Interviewer: The target is the DUF4287 domain-containing protein from Frigoribacterium.

Target sequence: MDGQGGDDRRRRPVISDARLASGTGRSSEQWFALLDGAGATRLSHAQIARLLVDEHEVPGWWAQSITVRYEQARGMRLPGQQPDGTFTVAVSRSLRGEPLELLDLSVERFAEFAGGAPHSTSRAAAHPTARWRLDGDVRLQLMVSPGAGGKCSVSLTQSRLRLPERVEPAREAMTRAFRVMGDRQN

Starting minibinder sequence: NNEEKLMEELEEFIEQYGFAMDAIEDAAEEIEDKEDREEFLEEMEKKLERMIDDFMEEFEEEMEEQ

Designer: All the structures and binding effects here come from computation, not measurement.

Interviewer: Binder Glu15 lies against the target's Thr88, Val89 and Ala90, hydrogen-bonding to the Ala90 backbone. What does Glu15Gln do?

Designer: Predicted binding is essentially unchanged, so the starting design remains the parent. Glutamine keeps those contacts, suggesting that the charge is dispensable.

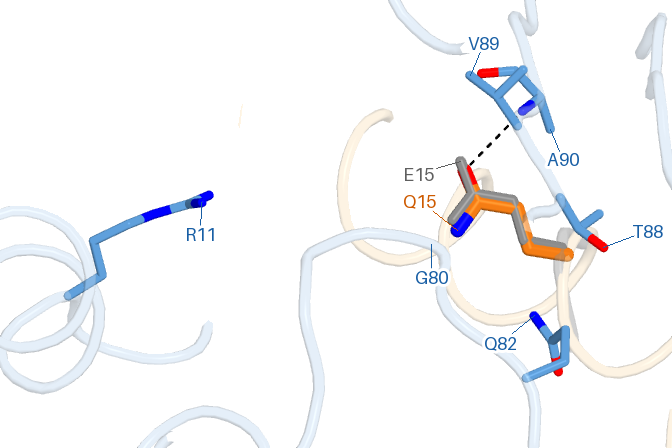
Glu15Gln near target Thr88, Val89 and Ala90, with the old side chain gray, the new one orange and target residues blue. The close-ups each come from a single predicted structure, whose polar contacts are dashed; a bond that most other predictions lack is treated as absent in the text.

Interviewer: What about Leu6Arg, where the binder's leucine rests on target Ile15?

Designer: It is expected to reduce affinity. The mutant has no reliable modelled pose, but a charged side chain is probably a poor partner for nonpolar isoleucine.

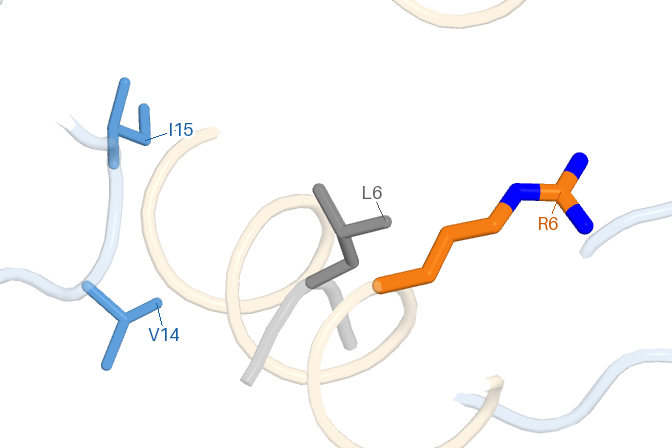
Leu6Arg beside target Val14 and Ile15.

Interviewer: Binder Phe19 sits against the target loop of Gln82, Pro83 and Asp84. How does Phe19Lys fare?

Designer: Predicted binding is far weaker. The mutant's placement is uncertain, though flexible lysine plausibly cannot replace the broad face that the ring offers this loop.

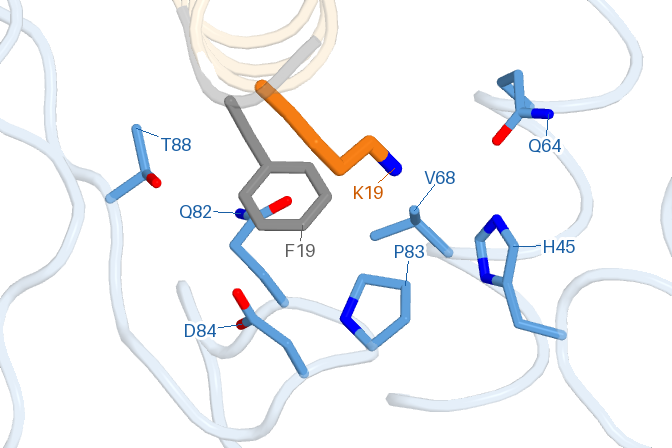
Phe19Lys with target Gln82, Pro83 and Asp84.

Interviewer: Binder Glu25 packs against target Arg131 and forms a salt bridge with it. And Glu25Lys?

Designer: That is predicted to destabilize the complex. No dependable pose emerges, but reversing the charge presumably turns attraction into repulsion.

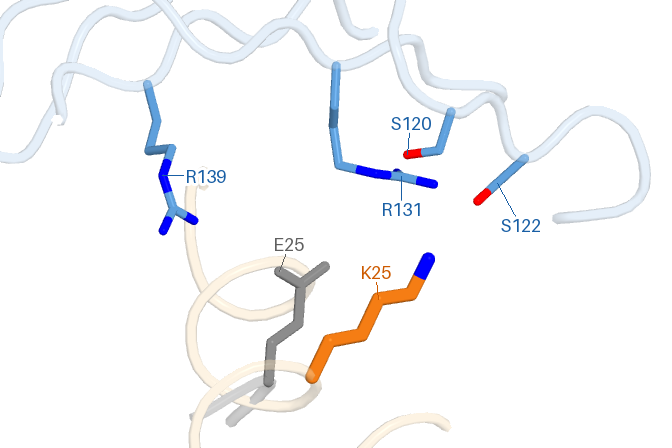
Glu25Lys near target Arg131 and Arg139.

Interviewer: Ile14Met changes a binder residue that touches Ala90, Met143 and Ser155 on the target's strands. What happens?

Designer: It is expected to enhance affinity greatly, and this mutant becomes the parent. Methionine touches Met143 and Ser155 but not Ala90. Elsewhere, binder Phe55 loses target Trp61, and binder Glu65 its salt bridge to target Arg19. These contacts don't explain the gain; perhaps a longer, unbranched side chain fits the surface better.

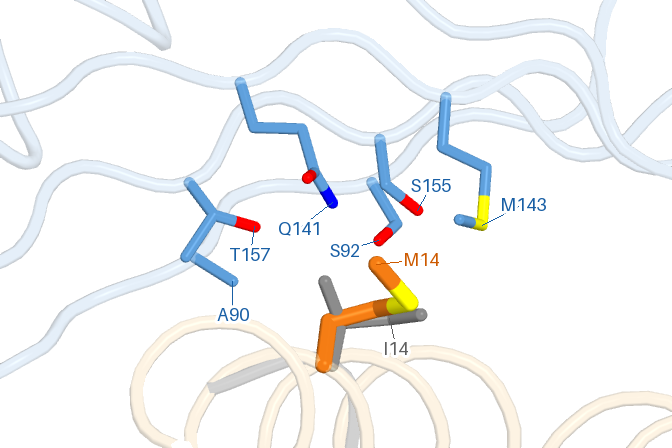
Ile14Met among target Ala90, Met143 and Ser155.

Interviewer: In this parent, binder Glu25 pairs with target Arg131, Arg133 and Arg139. What does Glu25Leu do?

Designer: The mutant is inferior by the score. Leucine only grazes Arg131 and cannot form salt bridges, while some contacts rearrange around binder Glu9. Together with the lysine result, this suggests that the position needs negative charge.

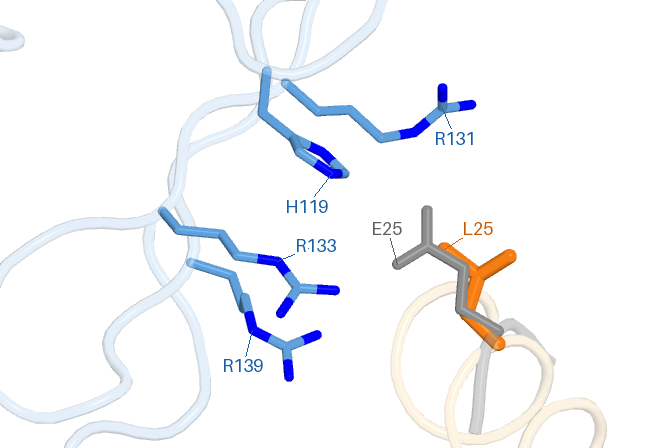
Glu25Leu with target Arg131, Arg133 and Arg139.

Interviewer: On the binder's second helix, Met56 leans on target His127 and Ser145. How about Met56Ser?

Designer: Predicted binding is weaker. Serine hardly reaches His127 and leaves Ser145, so it is probably too short. Binder Glu3 gains contacts with target Ser94 and Lys151, but binder Glu9 and Glu15 lose their hydrogen bonds to the target backbone.

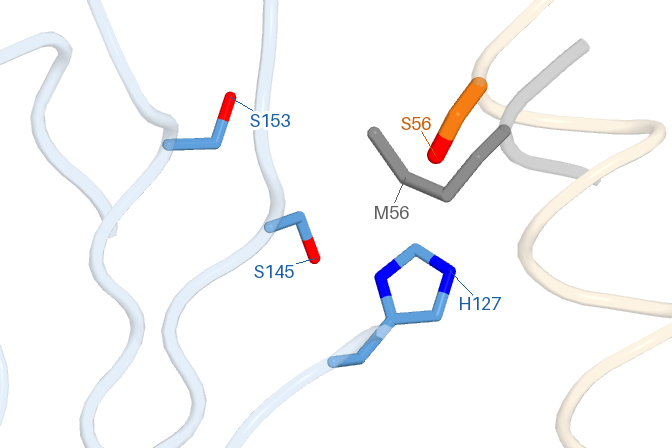
Met56Ser near target His127 and Ser145.

Interviewer: Binder Glu29 forms a salt bridge with target Arg133. What follows from Glu29Arg?

Designer: It is predicted to destabilize the complex severely. The mutant cannot be placed with confidence; the likely cause is a positive charge facing an arginine-rich patch.

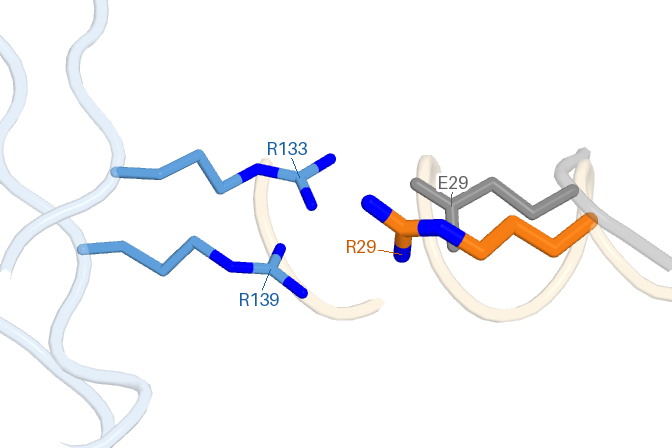
Glu29Arg, laid onto the parent's pose, with target Arg133 and Arg139.

Interviewer: Binder Asp22 pairs with target Arg139 and hydrogen-bonds to target Ser159. What about Asp22Glu?

Designer: The two are about level by the score, and the parent stays. Glutamate bridges both Arg131 and Arg139 but gives up Ser159, while binder Glu25 loses its bridge to Arg139. Those changes, with some added packing elsewhere, may roughly cancel.

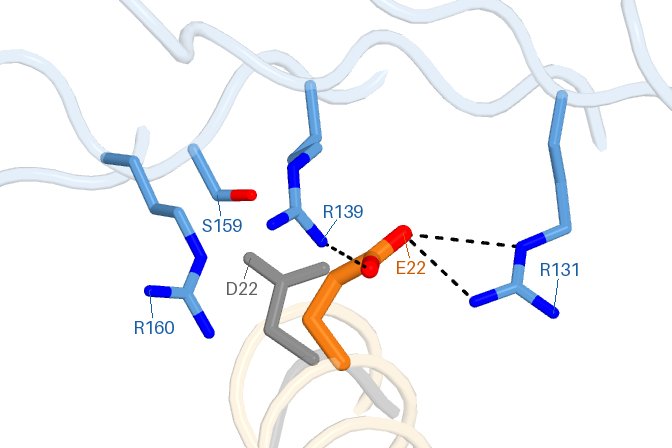
Asp22Glu among target Arg131, Arg139 and Ser159.

Interviewer: Leu10, in the binder's first helix, touches target Ser92. What is the effect of Leu10Pro?

Designer: A large reduction in affinity is expected. Proline scarcely meets Ser92, the binder shifts, and its Leu6 and Glu9 lose contacts with target Pro13 and Ile15. Proline lacks the backbone hydrogen that a helix needs, so distortion is a likely cause.

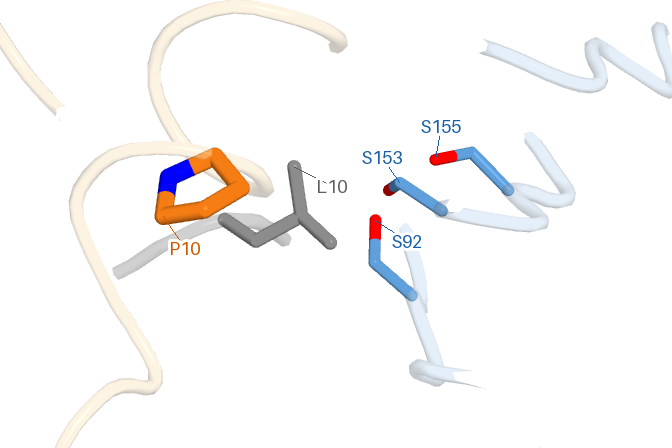
Leu10Pro near target Ser92, Ser153 and Ser155.

Interviewer: And Glu62Gln, where the binder's glutamate rests against target Ile15?

Designer: Predicted binding hardly moves, so it is not adopted. Glutamine only brushes Ile15, suggesting that neither this contact nor the charge contributes much.

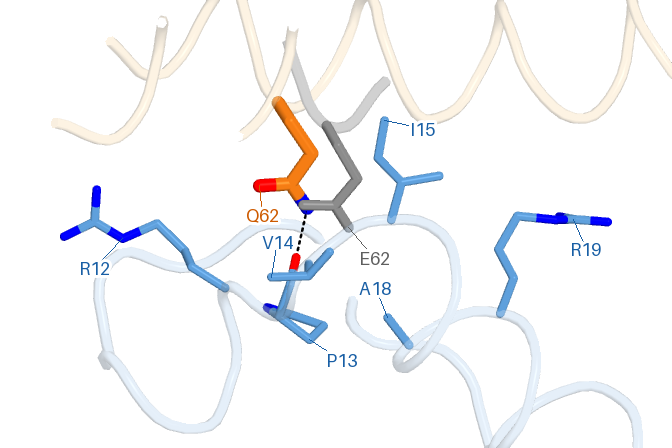
Glu62Gln with target Ile15 and Arg19.

Interviewer: Binder Gly18 makes only glancing contact with target Thr157. How does Gly18Ala compare?

Designer: It is superior by the score and becomes the parent, keeping Met14. The added methyl group settles against Thr157, probably filling a small gap. Alanine also favors a helix more than glycine does, which may help.

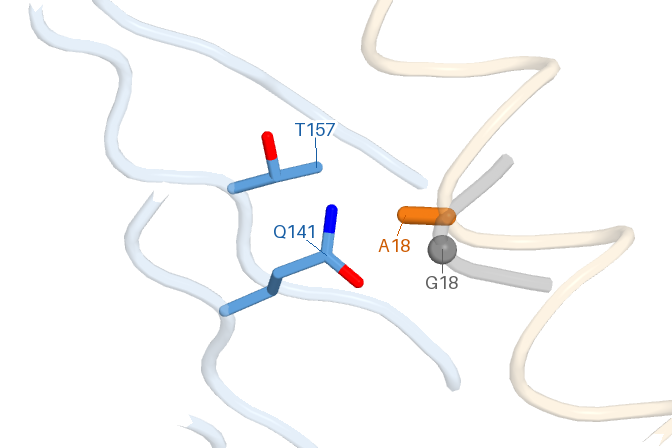
Gly18Ala beside target Gln141 and Thr157.

Interviewer: Binder Glu29 still pairs with target Arg133. What does Glu29Asp do?

Designer: It is expected to leave affinity about the same, and the parent is retained. Aspartate preserves that salt bridge, although binder Asp22 loses its bridge to target Arg139. Given the arginine mutant, charge appears to matter more here than length.

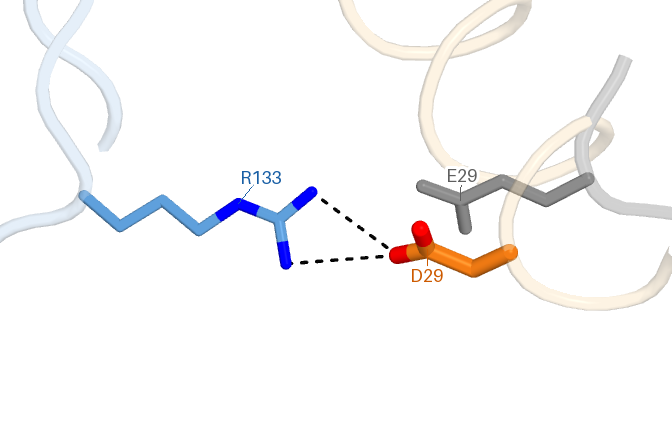
Glu29Asp with target Arg133.

Interviewer: Binder Met14 lies on target Met143 and Ser155. What about Met14Ala?

Designer: Predicted binding is much weaker. Alanine loses Met143 and just skims target Ala90, Ser155 and Thr157, probably leaving a hollow. Methionine's advantage over both isoleucine and alanine points to a need for reach.

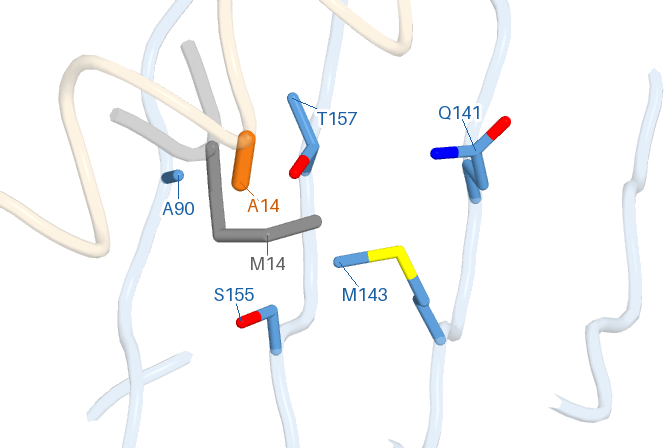
Met14Ala among target Ala90, Met143, Ser155 and Thr157.

Interviewer: Binder Asp53 hydrogen-bonds to target His127. How does Asp53Ser fare?

Designer: The complex is predicted to be about as stable, so the parent stands. Serine keeps the hydrogen bond, which suggests that a small polar group suffices.

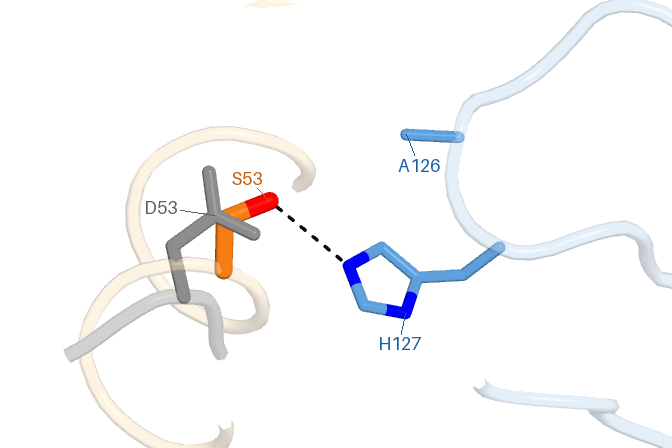
Asp53Ser near target Ala126 and His127.

Interviewer: Which design comes out best overall?

Designer: The one carrying Ile14Met/Gly18Ala. Its predicted binding is far stronger than the starting design's, and its interface is modelled with confidence.

Final sequence: NNEEKLMEELEEFMEQYAFAMDAIEDAAEEIEDKEDREEFLEEMEKKLERMIDDFMEEFEEEMEEQ

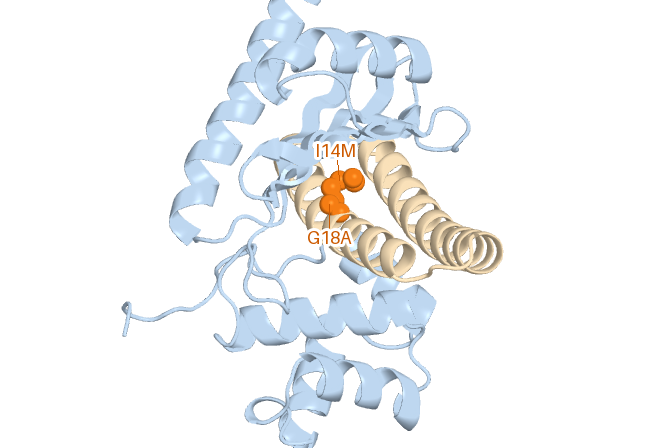
The final complex, with the target pale blue, the binder pale orange and the side chains that differ from the start as orange spheres.

Interviewer: What does this target want from a binder?

Designer: The predictions favor an intact first helix fitted closely to the target's strands. That means long, flexible methionine at binder position 14 against target Met143 and Ser155, alanine at 18 against target Thr157, and an aromatic ring at 19 against the target loop around Pro83. They also favor keeping the binder's leucines at 6 and 10, and a long side chain at 56 to reach target His127 and Ser145.

Opposite the target's Arg131, Arg133 and Arg139, they favor acidic residues at binder positions 22, 25 and 29, with either acid serving at 22 and 29. Binder positions 15, 53 and 62 tolerate the neutral polar replacements tried.

The predictions argue against positive charge at binder positions 6, 19, 25 and 29, trading the acid at 25 for a nonpolar residue, shrinking 14 or 56, and putting proline inside the first helix.